# Minibinder variants against a YopX family protein from Odoribacteraceae

Target sequence: MNREILFRGKPIDKKFGEWVEGFYMEDLDNGRVKSFIFNTPLQIEVDPETIGQFIGIYDNARRKAFTGDFFKDNFGTILTIFQTPGGFATECNPLAFGHGYQGGTNPSMPLSDQQTASWFEGNCKIIGNIHDNPSLLK

Starting binder: MKEELRRELEEIRREFAREGPDLLELSQRTHRVRLAVADMKIKDPERQREARRRIIRAYELQAPIEEFQRVYIEYFTGKLLKILA

A model of the two together, with the target as the first chain:
């Protein structure tokens, strides 16, 4: 309700830059469904594999955080932003939560809760994303 | 069917141009015509189902946003009328 709904994607035609932001549309063009970002008045076709959603928070340099972004936390650990059925999340970094958290097969922490969002905005720096910097997933 | 869809699009556009339009309702009506046209244009059942899924998901994620409703109505009524011409 209070979170801005915004998407990004990589334009097929690079004259529009590396990334565009706006409304996400799927449209039929020449018998095929294609993905677009609408940045009014422009309708820019994008690679559907690159579409990410703004998660409603900013990093410590006021950059918008999107799904697929990599960020460095205050311990220097590189973590990712992803979507779960429960909302937007990141991996749980034991250094950030102390010794009591042992991470199971899928430990994650939500980025939607106010306290976690405030921590992210004060301490974390976006350093890339899975599409521009896939090697950071090492 | 084609003539009925064209008539609905013209009615949507007429209502959109009036003062104080119900943008959510008009975007929902536009969305329904859009799905009907996609069903007519995509012959492969599997591709048709996938197209519907993607179109529905994108619309539902943004449907409550007034600016999205305006852009959606304006763009798709124009495009669909050309397709149905």
């Amino acid at each position: 309700m209070n979170r801005e709904i915004l998407f990004r994607g990589k334009p097929i035609d690079k004259k529009f830059g590396e990334w565009v932001e706006g409304f996400y549309m799927e449209d039929l063009d020449n018998g095929r469904v294609k993905s677009f970002i609408f940045n009014t008045p422009l309708q820019i076709e994008v690679d559907p594999e690159t579409i990410g959603q703004f998660i409603g928070i900013y990093d410590n340099a006021r950059r918008k955080a999107f799904t697929g972004d990599f960020f460095k936390d205050n311990f220097g650990t590189i973590l990712t932003i992803f979507q779960t059925p429960g909302g937007f999340a990141t991996e749980c970094n034991p250094l950030a939560f102390g010794h009591g958290y042992q991470g199971g097969t899928n430990p994650s922490m939500p980025l939607s809760d106010q306290q976690t969002a405030s921590w992210f905005e004060g301490n974390c720096k976006i350093i890339g994303n899975i599409h521009d910097n896939p090697s950071l997933l090492k | 069917m084609k003539e009925e869809l064209r008539r609905e699009l013209e009615e949507i556009r007429r209502e959109f141009a009036r003062e104080g339009p119900d943008l959510l309702e008009l975007s929902q009506r536009t969305h329904r015509v859009r799905l009907a046209v996609a069903d007519m244009k995509i012959k492969d059942p599997e591709r048709q189902r996938e197209a519907r899924r993607r179109i529905i998901r994108a619309y539902e994620l943004q449907a409550p946003i007034e600016e999205f409703q305006r852009v959606y109505i304006e763009y798709f009524t124009g495009k669909l009328l050309k397709i149905l011409a």

Nothing here was measured: all structures and effects on binding are computed predictions.

## Helix 4 at the target's Asp27

The Phe76Glu and Lys79Arg variant is built from the starting design, the first incumbent, and is predicted to bind far more weakly. Position 76 trades ring contact with the target's Asp27 for contact with Met25. Arg79 keeps the salt bridge to Asp27 but loses the hydrogen bond to Leu28's backbone. A new carboxylate near Asp27 may be unfavorable.

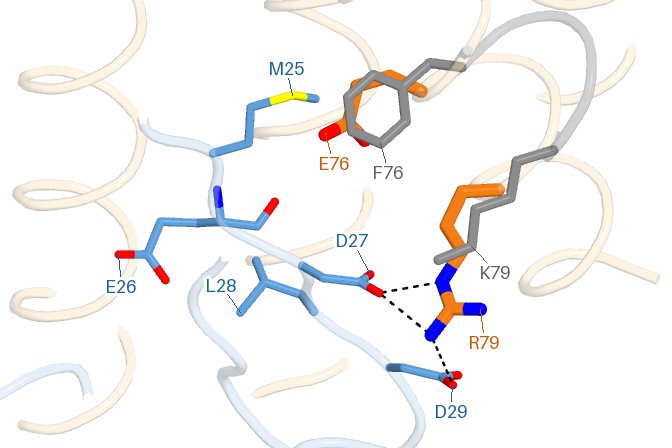
Phe76Glu and Lys79Arg near target Met25, Asp27 and Leu28, with old side chains gray, new ones orange and target residues blue. These views use one predicted model apiece and draw its polar contacts as dashes; the description keeps to bonds found in a majority of the models.

## Helix 3 along the target's strands

Arg54His with Gln62Phe greatly weakens the predicted interaction. In the incumbent, Arg54 lies against the target's Glu26 and Val33, forming a salt bridge to Glu26 and a hydrogen bond to Ser35. Gln62 sits among the target's Phe7, Phe23 and Tyr24, bonding to Tyr24's backbone. The variant has no reliable pose, so its contacts are unknown.

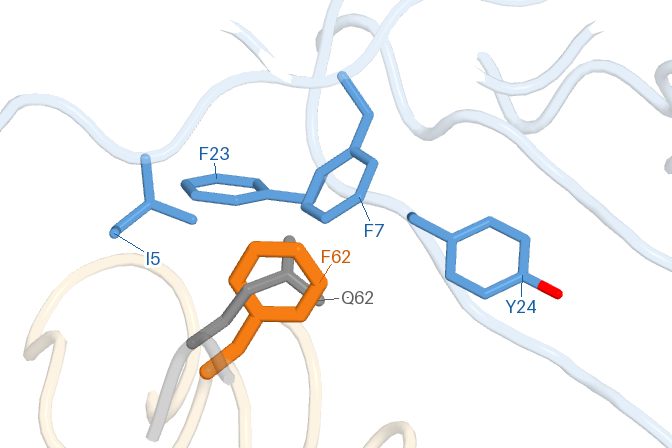
Gln62Phe beside target Phe7, Phe23 and Tyr24.

For Arg54Gln with Leu61Glu, the expected effect on affinity is strongly detrimental. Neutral Gln54 still touches the target's Glu26 but loses the salt bridge and the Ser35 bond. Position 61 exchanges hydrophobic contact with the target's Phe7 for a hydrogen bond to Gln53, apparently too little compensation.

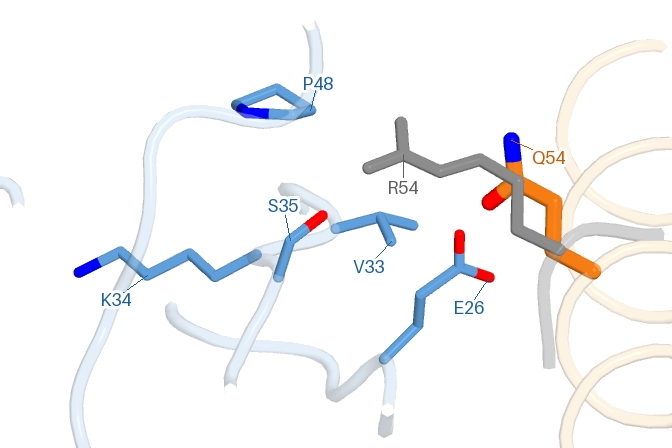
Arg54Gln near target Glu26, Val33 and Ser35.

With Arg54Leu and Ile65Val, modelled binding deteriorates. Leu54 still rests on the target's Glu26 and Val33, and Val65, in the loop after helix 3, keeps the target's Ile5 and Phe23. The missing salt bridge and hydrogen bond at 54 are the likeliest cause.

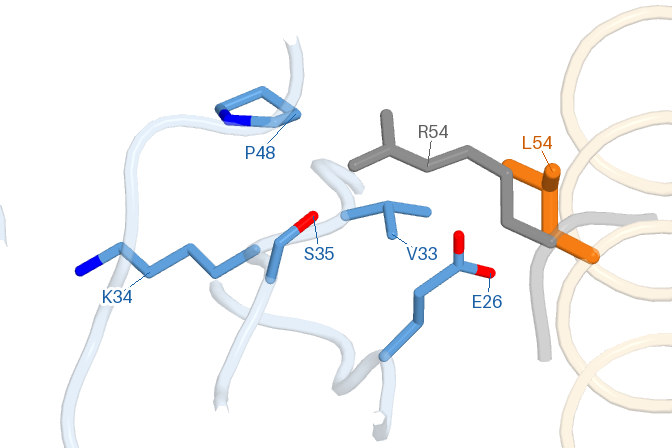
Arg54Leu near target Glu26, Val33 and Ser35.

If the binder takes on Ala58Val and Lys79Pro, its engagement is predicted to be impaired. Val58 adds the target's Glu26 to its Tyr24 contact. Pro79 gives up lysine's bonds to the target's Asp27 and Leu28 and, lacking a backbone NH, may distort helix 4.

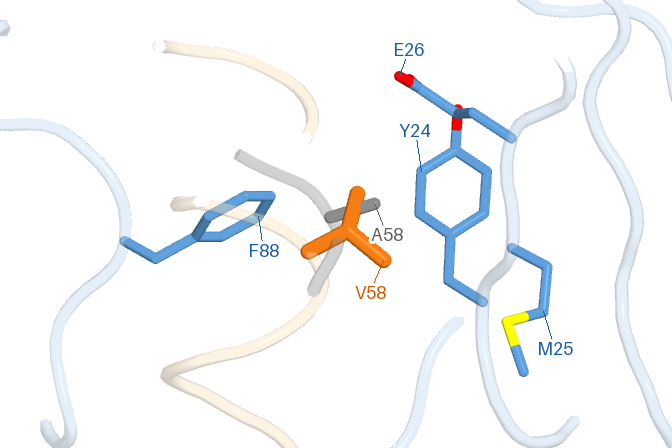
Ala58Val beside target Tyr24, Met25 and Glu26.

## Helix 2 at the target's Glu26

The Val33Ala and Arg34Lys variant is predicted to be a stronger binder than the incumbent. Binder position 33 has no lasting target contact either way, and Lys34 repeats arginine's hydrogen bond to the target's Glu26 backbone. The binder's Ile83 newly meets the target's Leu28, but the substituted residues' contacts do not explain the gain. Both substitutions carry forward.

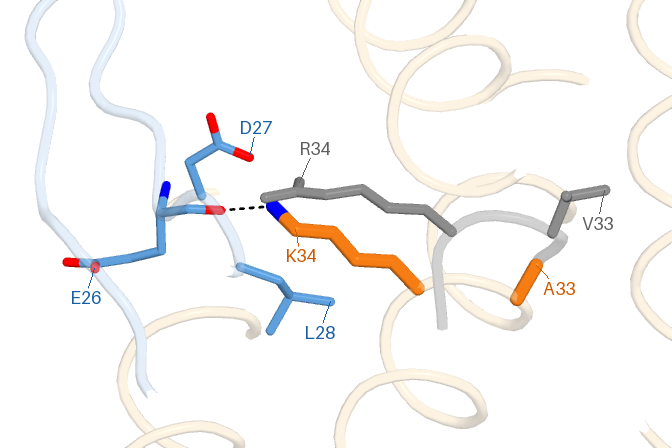
Val33Ala and Arg34Lys, with target Glu26, Asp27 and Leu28.

## Position 62 and the target's Leu28

Gln62Ile with Ile83Phe sharply weakens the modelled interaction. Isoleucine cannot supply glutamine's side-chain hydrogen bond to the target's Tyr24, and Phe83 adds bulk where helix 4 met the target's Leu28. With no dependable pose, the cause stays uncertain.

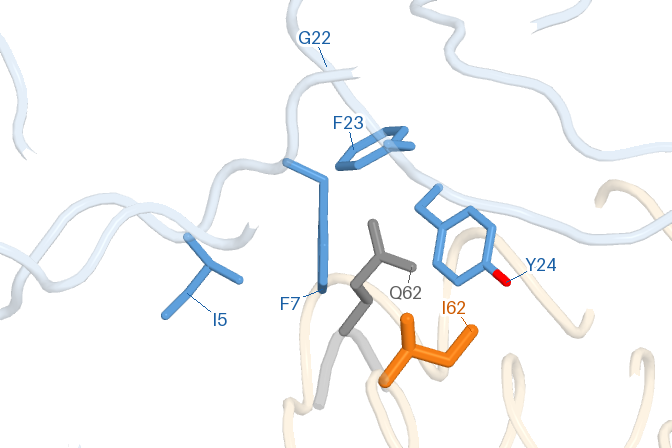
Gln62Ile beside target Phe7, Phe23 and Tyr24.

For Ile55Phe with Gln62Ser, little effect on affinity is expected, and the incumbent stays. Ser62 loses the bond to the target's Tyr24 and only grazes Ile5, Phe7 and Phe23. Position 55, on helix 3, extends from the target's Val33 across Glu26, Asp27 and Leu28, which may offset that loss.

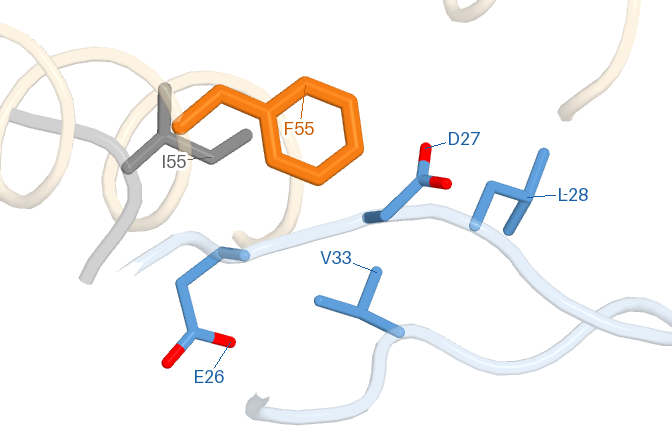
Ile55Phe beside target Glu26, Asp27, Leu28 and Val33.

## The loop and helix 4

With Ile65Asp and Phe76Tyr, predicted binding improves. Asp65 keeps the target's Ile5 but leaves Phe23. Tyr76 preserves ring contact with the target's Met25 and Asp27 and adds a hydrogen bond to Asp27. A hydroxyl suits that carboxylate, though its contribution is not isolated. This variant becomes the incumbent.

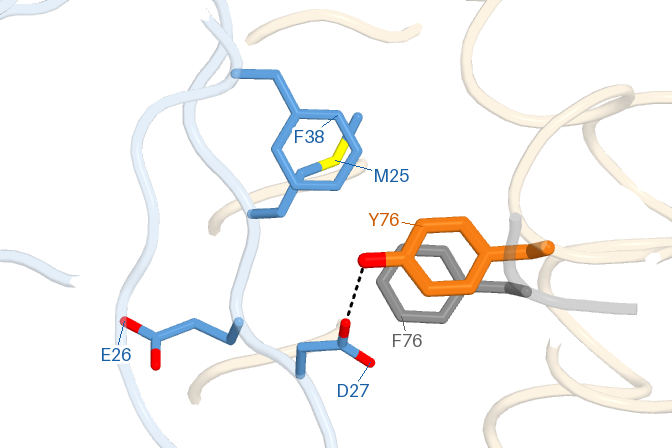
Phe76Tyr beside target Met25, Asp27 and Phe38.

## Around the target's Tyr24 and Asp27

If the binder takes on Ala58Ser and Gln62Tyr, its engagement is expected to be severely impaired. Ser58 leaves the target's Tyr24 for Met25 and Glu26, bonding to Glu26's backbone. Tyr62 retains the Tyr24 bond and adds Phe23. Some binder contacts elsewhere, including those of Ala38 and Asp65, disappear while others form, leaving the large decline poorly explained.

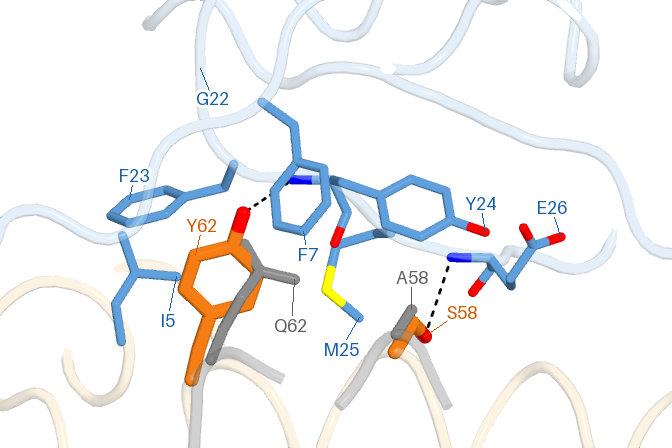
Ala58Ser and Gln62Tyr along target Phe7, Phe23, Tyr24 and Glu26.

The Glu67Arg and Lys79Leu variant is predicted to be about as strong as the incumbent, which stays. Position 67, on helix 4, touches the target's Phe23 with either charge. Leu79 loses steady target contact, but the binder's Lys34 gains a salt bridge to the target's Asp27, perhaps standing in for Lys79.

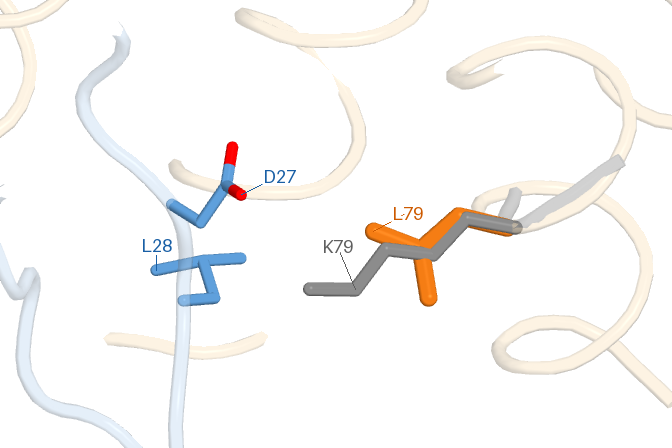
Lys79Leu near target Asp27 and Leu28.

Ala58Asn with Gln62Asp greatly weakens the computed interaction. Asn58 gains hydrogen bonds to the target's backbone at Tyr24 and Glu26, while the shorter Asp62 loses Ile5 and Tyr24, keeping only Phe7. Placing a charge against this hydrophobic patch is plausibly costly.

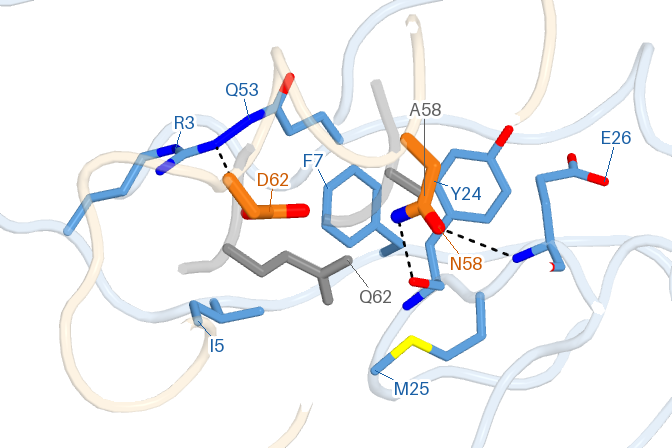
Ala58Asn and Gln62Asp near target Ile5, Phe7, Tyr24 and Glu26.

## Charged and aromatic sites across the interface

For Arg54Tyr with Glu67Leu, the predicted effect on affinity is heavily detrimental. Leu67 maintains contact with the target's Phe23. Tyr54 touches only the target's Glu26, without the salt bridge, Val33 contact or Ser35 bond, again suggesting that arginine matters here.

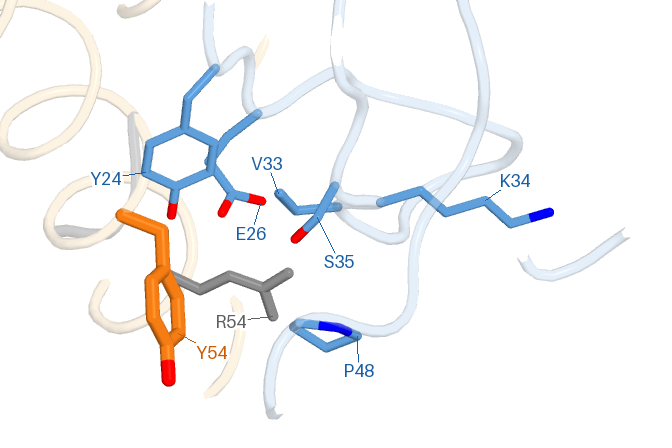
Arg54Tyr near target Glu26, Val33 and Ser35.

With Lys41Tyr and Lys79Gln, modelled binding holds roughly steady, and neither is kept. Position 41, on helix 2, only brushes the target's Gly31 before and after. Gln79 replaces lysine's contacts with a hydrogen bond to the target's Asp27, so a charge at 79 appears dispensable.

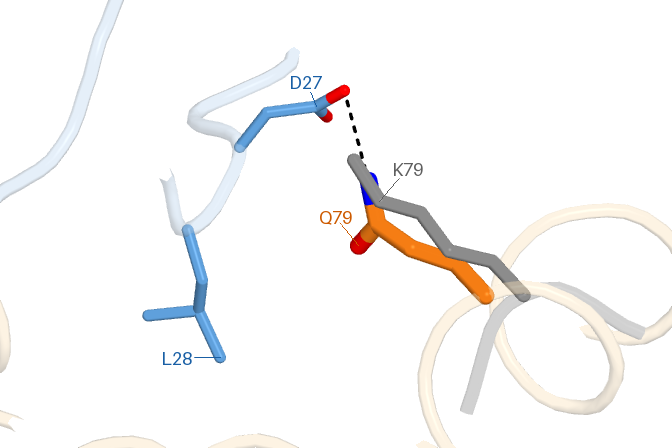
Lys79Gln near target Asp27 and Leu28.

If the binder takes on Phe68Glu and Lys79Ala, its engagement is predicted to suffer badly. No trustworthy pose emerges. The incumbent's Phe68, on helix 4, rests against the target's Phe23 and Met25, poor partners for a carboxylate. Since losing Lys79 can be tolerated, Glu68 is the likelier cause.

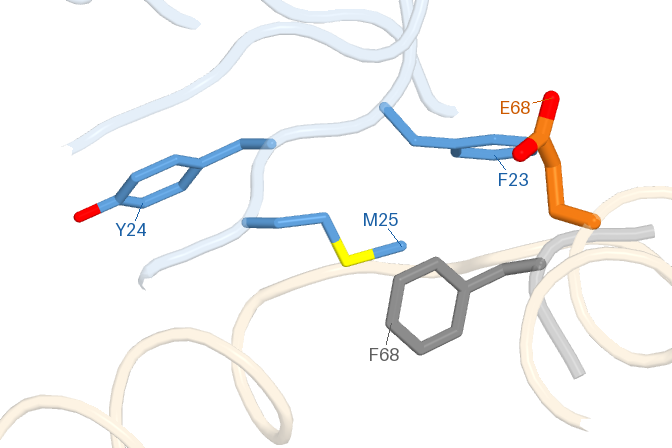
Phe68Glu, laid onto the incumbent's pose, beside target Phe23, Tyr24 and Met25.

The Arg54Ile and Phe68Ile variant is predicted to be a much weaker binder than the incumbent. The pose shifts: Ile54 meets the target's Val33 and Pro48 without arginine's polar bonds, and Ile68 leaves the target's Phe23 and Met25 for Ile5 and Phe7. Both original residues may help hold the binder in register.

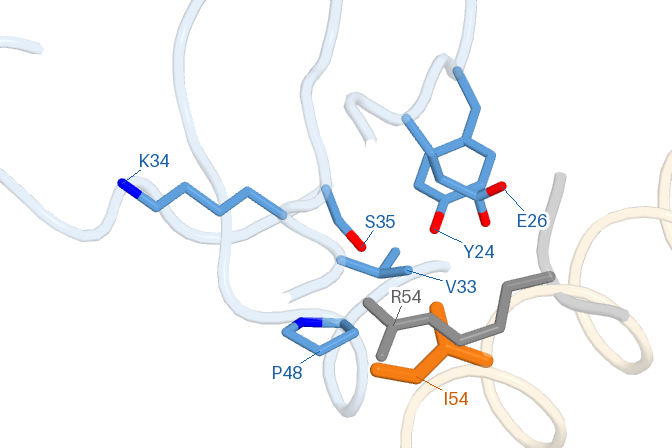
Arg54Ile near target Glu26, Val33, Ser35 and Pro48.

## The final design and the target's preferences

The best design carries Val33Ala, Arg34Lys, Ile65Asp and Phe76Tyr. Its interface is modelled with confidence, and it is predicted to bind better than the starting design.

Final binder: MKEELRRELEEIRREFAREGPDLLELSQRTHRAKLAVADMKIKDPERQREARRRIIRAYELQAPDEEFQRVYIEYYTGKLLKILA

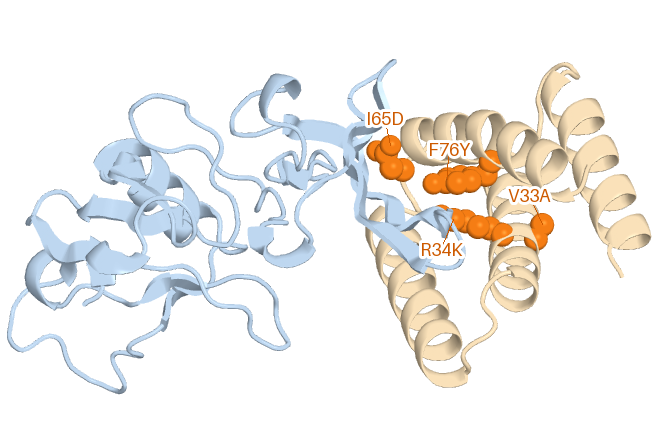
The final complex, with the target pale blue, the binder pale orange and side chains that differ from the start as orange spheres.

The predictions favor a binder that covers the target's hydrophobic strand residues while pairing with its acids and exposed backbone, though substitutions came in pairs, so each assignment is an inference. Arg54 has the most consistent support, joining the target's Glu26 and Ser35; every variant replacing it fares worse. Phe68 suits the target's Phe23 and Met25. Gln62 supplies a neutral hydrogen-bond donor for the target's Tyr24 backbone, with serine tolerated alongside Phe55. Tyr76 offers both a ring and a hydroxyl at the target's Met25 and Asp27, and Lys34 bonds to the target's Glu26 backbone.

Binder positions 41, 65, 67 and 79 look more permissive. The predictions argue against acids at 61, 62, 68 and 76, bulky replacements at 62, enlarging Ala58, and proline at 79.